Student: The target is a putative restriction endonuclease domain-containing protein: MNERFVHSDSRQPATTQAAEGMPRRIWTVAEIEAIVRAGIIAEDERFELIGGEVVPMLPKGGRHEMVKLELNQHFQRIGPDNLYIAPETTLRLDENSFVEPDFCIFPRSIFPGDLRGYDVLLAIEISDTSLRYDLGRKIGIYGAYGIPEVWVINADTLVTHMHRQLGAAGYGAILEARPEEDVTATRASAISMNLSRLLRPL

The starting binder is a nanobody: QLQLVESGGGLVQAGGSLRLSCTASGSIFSMGWFRQGPGKEREFVAYIIFPRGNTYYADSVKGRFTISRDNAKNTLYLQMNSLKSEDTAVYYCAANPADPDGIERVWGKGTRVTVSS

Folding the sequences together gives this model.
């Protein structure tokens, strides 16, 4: 017990690293919801279910939070009335997957409780120290469920990768933008950013 | 302006088959079928994402229904096999436009399917 866990007054979930190739039990969204209702996992614990695997959402560093806060204020100023620009909205993908992108852009006609991947126009992820395989799998799942564009913003370098041109093999283009460059969504062209104008110099 | 026209509904005996069609008048990113049974809310049936070709089915229809498309005719099909009385509903076609200026999901008027005992 004590060797695997540290006291956490911040309610941070315990984690482990399983060996590659070790089989894992696949969870369903329904099973996870039942576990939360039973009080086994606290309702305020943050995690995702990705292909049936529970992935904790660890506390983010100050740079991630700064990028998220500045983007949120910016998007609320420029966003058209016919779009939701939703920070941290739970996105149900299937029976074995729900995710919480940092931002999810979708038509206002969609009730947020009914949101599915094929309704999303743009998903934005802000990464500072995320596991690489975790992001790669998550981006692949976004493509499988019909999200036409994904932005991955590195909170440390402020470089943005835009995954675009979704085709049969996944995103056909991965473009890179420096923080000084304008980035504009292809399906929601009112949604644009220039990180160098939004963020303070370090 | 994207428009959708469904056809192929009708009366069929349990265990039978029926094929629904939905023709679109514009560029499509994704299309699917929803249904509304008597006294029930509209529910998801099947969906296809055009760029990747991925298909998704409600659990209640997996293995019995097949969604497919004919790009040349801009037409979506739903092949319904092993029909049950619970499949009785008005079936609606829905599409998300590919046009960057058209972001709203569009609905057809629906086609009625009745599955008799």

How does it sit?

Tutor: Numbering sequentially along each chain, binder F29, I49, P51, R52, N54 and Y56 cover a patch around target G143 to P148 and L166 to G170. Binder Y47 and N96 meet target Y118, while binder I103, E104 and R105 reach target P107, S109 and D119, respectively. All structures and effects here are computational predictions, judged at the interface rather than measured.

Student: The first trial is E104N. Binder E104 hydrogen-bonds to target S109. What happens?

Tutor: The predicted effect is neutral, so the starting sequence remains the working design. Asparagine keeps that bond, suggesting the negative charge is dispensable.

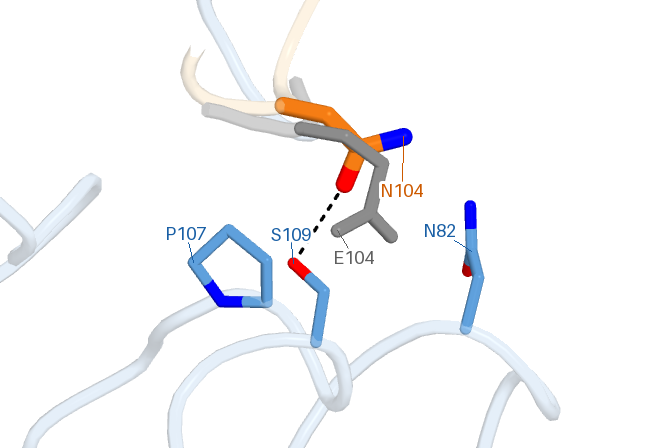
E104N is shown with the old side chain gray, the new one orange, and target N82, P107 and S109 blue. Dashes in these pictures mark polar contacts in a single prediction; the text goes by what most predictions agree on, which may be fewer bonds.

Student: What about N54F? Binder N54 rests against target A144.

Tutor: The predicted effect is strongly negative. No reliable pose emerges, though a bulky ring may simply not fit against that target helix.

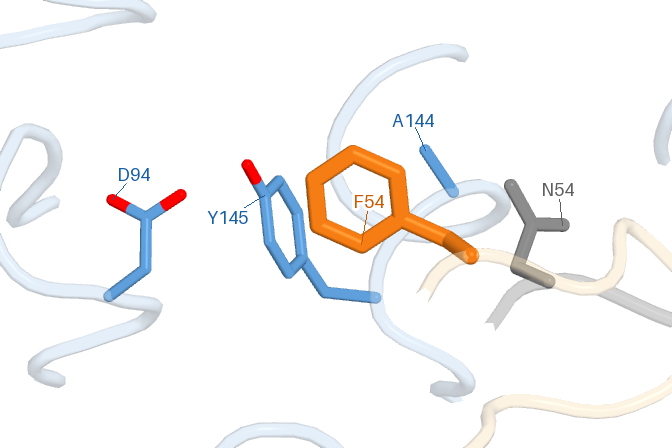
N54F is shown with target D94, A144 and Y145.

Student: And E104R, back at the hydrogen bond to target S109?

Tutor: Its predicted effect is negative, and the binder's placement becomes uncertain. Since asparagine is tolerated, arginine's length or positive charge is a likelier cause than losing the acid.

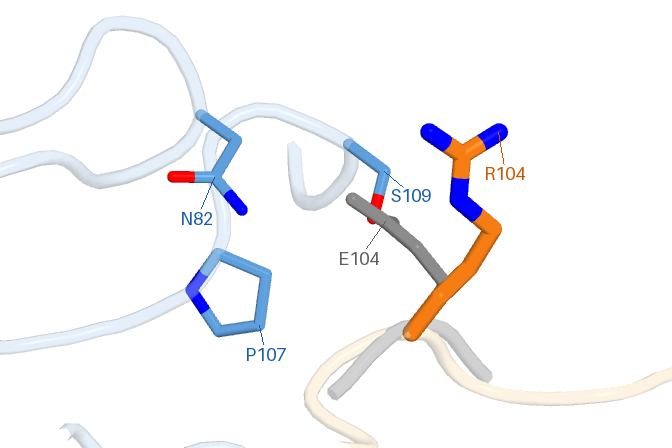
E104R is shown with target N82, P107 and S109.

Student: Binder S30 only grazes target Y118. What does S30A do?

Tutor: It has a positive predicted effect and enters the working design. Binder A30 and I49 now both lie against target Y118. Binder R52 gains a hydrogen bond to the target's A168 backbone, and binder N96 gains one to target D119. Removing the hydroxyl probably lets this surface settle against the aromatic ring.

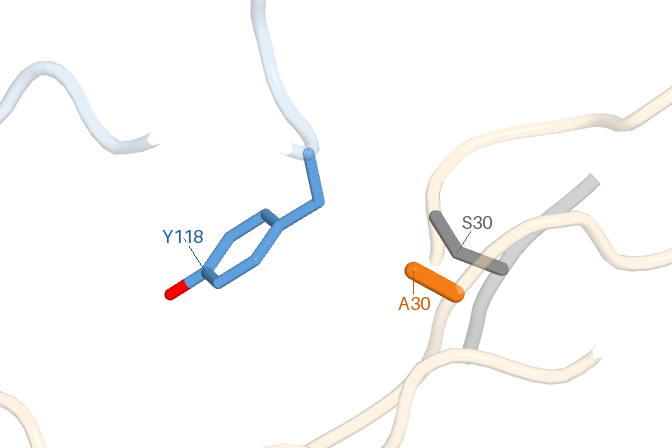
S30A is shown with target Y118.

Student: Binder Y47 also leans on target Y118. How does Y47R fare?

Tutor: The predicted effect is large and negative, with no dependable pose. A flexible, charged chain is presumably a poor replacement for a ring packed against another tyrosine.

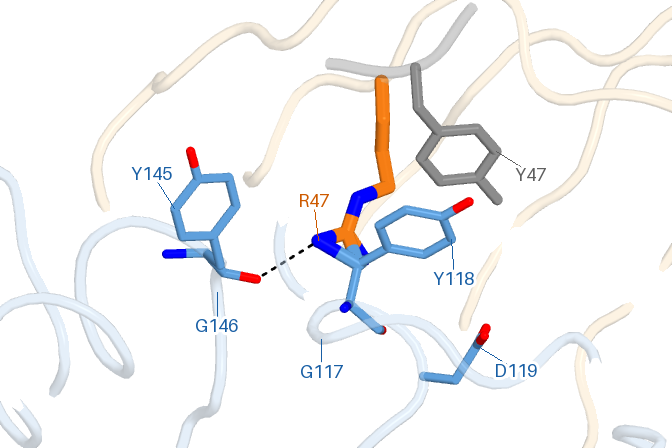
Y47R is shown with target G117, Y118, D119, Y145 and G146.

Student: And P51D? The proline contacts target L166 and G167, and shares a backbone hydrogen bond with target A168.

Tutor: Here the predicted effect is negative. Aspartate hardly reaches those residues. Binder F29 replaces A30 against target Y118, and binder R52 moves its hydrogen bond from target A168 to G143. The loop may need proline's rigidity, or a charge may sit poorly beside the target's leucine.

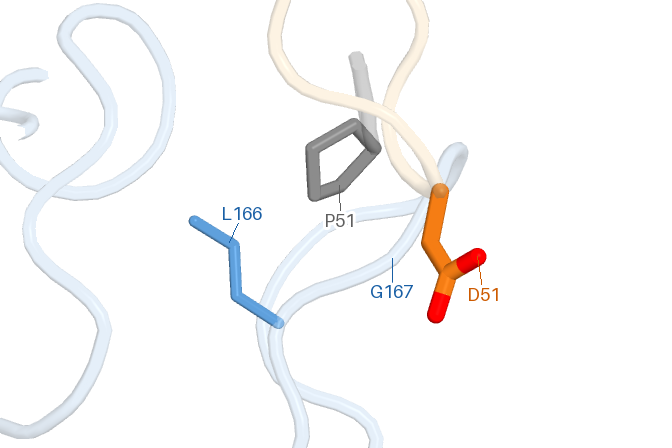
P51D is shown with target L166 and G167.

Student: Binder R105 touches target I110 and forms a salt bridge with target D119. What comes of R105K?

Tutor: The predicted effect is positive, so it joins S30A in the working design. Lysine keeps both interactions, while binder N54 gains a hydrogen bond to the target's A144 backbone and binder I103 picks up contact with target L83. Its smaller charged tip may let the surrounding residues seat better.

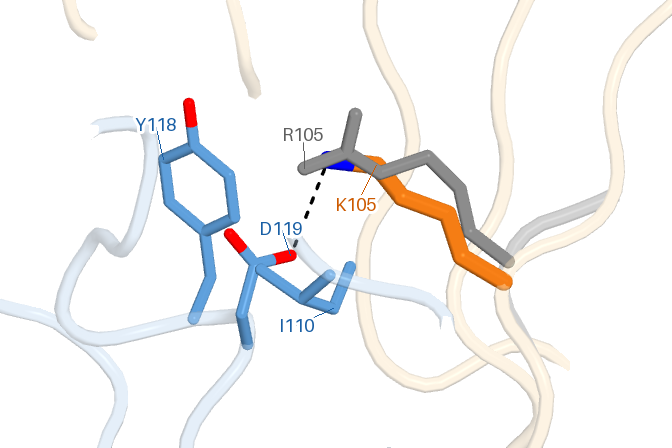
R105K is shown with target I110, Y118 and D119.

Student: What about F29W? The phenylalanine nestles against target G146, P148 and L166.

Tutor: This substitution has a positive predicted effect and is carried forward too. Tryptophan preserves that packing and adds a hydrogen bond to the target's G146 backbone. Its ring NH, a donor phenylalanine lacks, probably explains the gain.

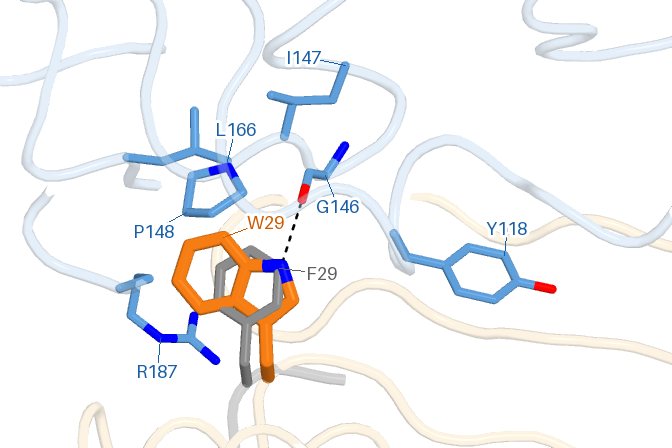
F29W is shown with target Y118, G146, I147, P148, L166 and R187.

Student: Binder P100 just brushes target T186 and R187. What does P100S do?

Tutor: The predicted effect is strongly negative. Serine's contacts are similarly faint, but binder D101 gains hydrogen bonds to target S189, and binder F44 loses contact with target R116. Proline may hold the loop in a useful shape, for which extra hydrogen bonds cannot compensate.

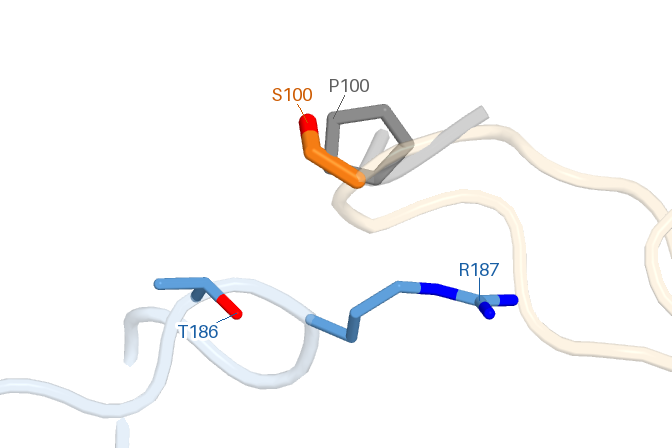
P100S is shown with target T186 and R187.

Student: And I103P, where the isoleucine sits against target P107 and L121?

Tutor: That has a large negative predicted effect, and the binder cannot be placed reliably. Proline likely sacrifices hydrophobic packing while restricting the backbone and removing its NH.

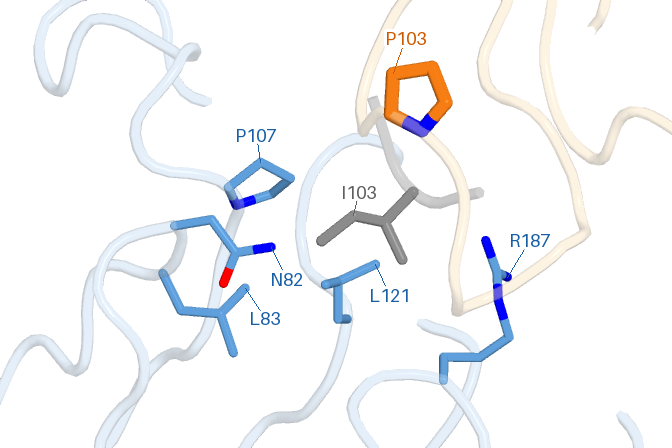
I103P, laid onto the earlier design's pose, is shown with target N82, L83, P107, L121 and R187.

Student: Binder A98 has only glancing contact with target R187. How does A98K do?

Tutor: Its predicted effect is negative. Lysine makes no closer contact, and binder F44 comes away from target R116. Repulsion from the target's R187 is possible, but the contacts do not settle the cause.

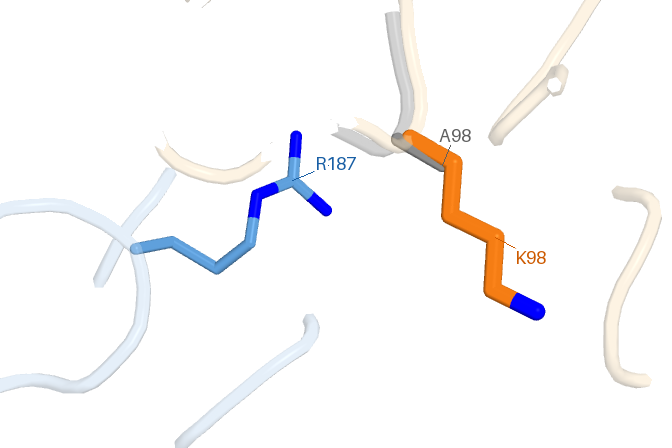
A98K is shown with target R187.

Student: What about R52G? The arginine lies along target G143, L166, G167 and A168, hydrogen-bonding to the A168 backbone.

Tutor: The predicted effect is about neutral, and the working design keeps arginine. Glycine merely skims target G167 and A168, and binder P51 loses its backbone bond to target A168. These contacts apparently contribute little overall, perhaps because immobilizing a long side chain has its own cost.

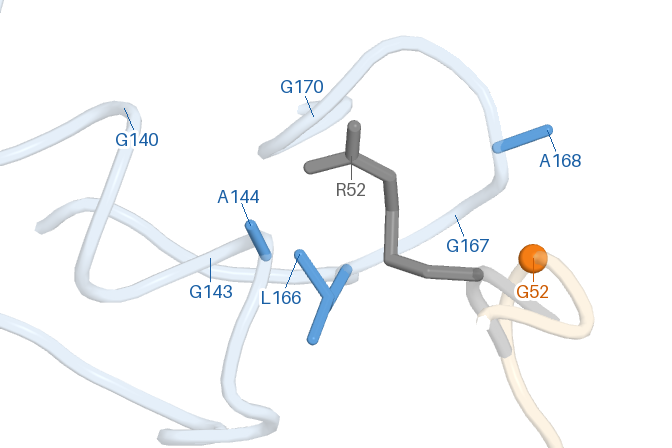
R52G is shown with target G140, G143, A144, L166, G167, A168 and G170.

Student: Binder N96 hydrogen-bonds to target D119. What follows from N96I?

Tutor: A strongly negative predicted effect. Isoleucine trades that bond for packing against target Y118, while binder A30 loses target Y118 and binder K105 loses target I110. A branched, nonpolar group probably deprives the aspartate of a partner and displaces nearby contacts.

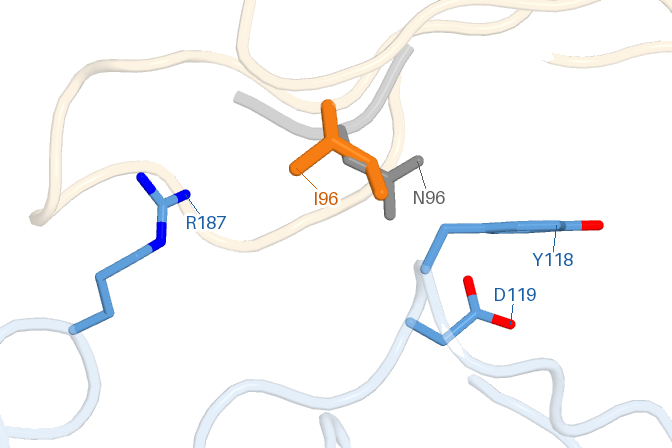
N96I is shown with target Y118, D119 and R187.

Student: And I49L? The isoleucine touches target Y118, Y145 and G146.

Tutor: The prediction is essentially unchanged, so isoleucine stays. Leucine retains only target G146, binder P51 loses target L166, and binder R52 switches its hydrogen bond from target A168 to G143. The patch seems able to rearrange around a similar hydrophobic residue.

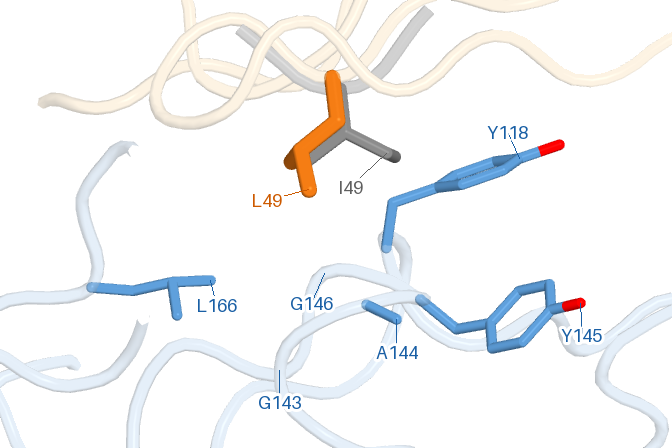
I49L is shown with target Y118, G143, A144, Y145, G146 and L166.

Student: How does Y47R fare in the present working design, where the tyrosine still meets target Y118?

Tutor: Again the predicted effect is strongly negative, without a trustworthy pose. The same result in both backgrounds strengthens the inference that arginine cannot replace this aromatic contact.

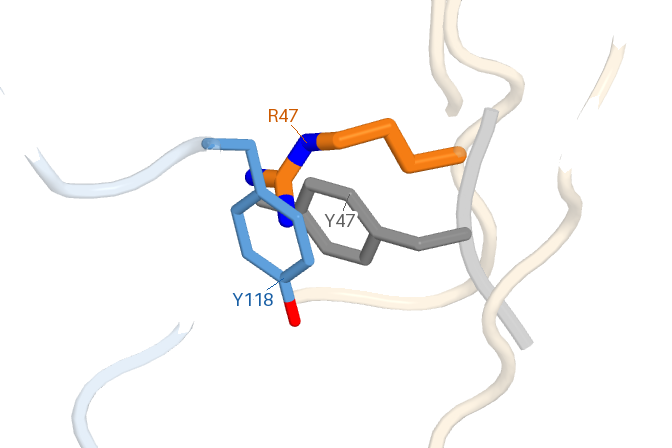
Y47R is shown with target Y118.

Student: Binder D99 scarcely contacts target R187. What does D99Y change?

Tutor: The predicted effect is neutral, and the substitution is not kept. Tyrosine also stays at the fringe of target R187, so its ring apparently finds nothing useful to cover.

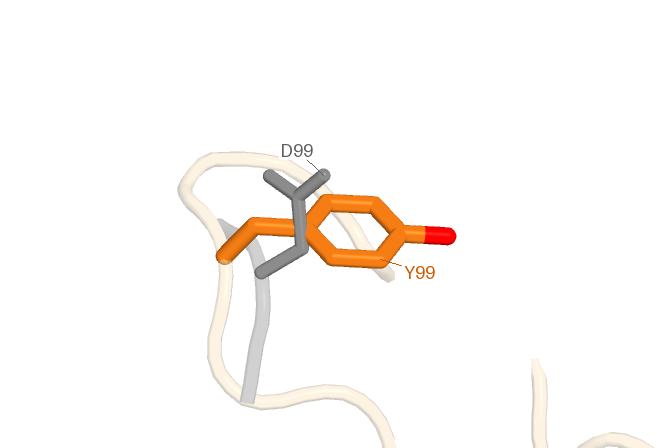
D99Y is shown with no target residue close enough to draw.

Student: Which design is best overall?

Tutor: S30A/R105K/F29W, which is predicted to be far better than the start and has a confidently modelled interface: QLQLVESGGGLVQAGGSLRLSCTASGSIWAMGWFRQGPGKEREFVAYIIFPRGNTYYADSVKGRFTISRDNAKNTLYLQMNSLKSEDTAVYYCAANPADPDGIEKVWGKGTRVTVSS

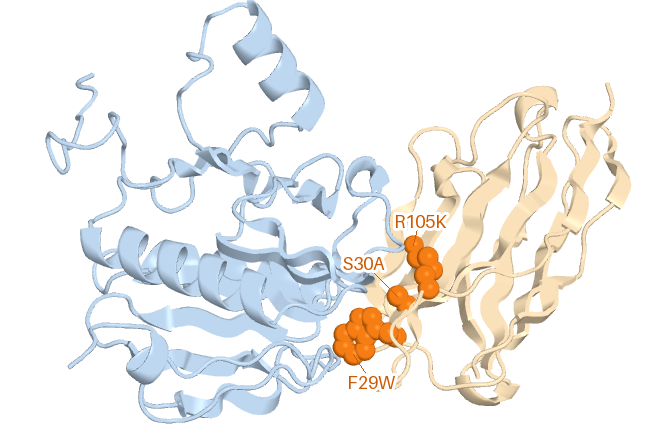
The whole final complex is shown with the target pale blue, the binder pale orange, and the S30A/R105K/F29W side chains as orange spheres.

Student: So what does this target want from a binder?

Tutor: The predictions favor close packing around target Y118, with a small nonpolar residue at binder position 30 and an aromatic one at 47. Target D119 is best served by a hydrogen bond from binder N96 and a salt bridge from binder K105. Over target G146, P148 and L166, they favor binder W29, which both packs and donates a hydrogen bond. They also favor hydrophobic binder I103 against target P107 and L121, and keeping binder prolines 51 and 100, possibly for loop shape.

Binder position 104 accepts glutamate or asparagine as a partner for target S109, and binder positions 49, 52 and 99 tolerate the substitutions tried. On the binder, the predictions argue against a bulky ring at 54, a nonpolar replacement at 96, an acid at 51, proline at 103, and long, positively charged side chains at 47, 98 or 104.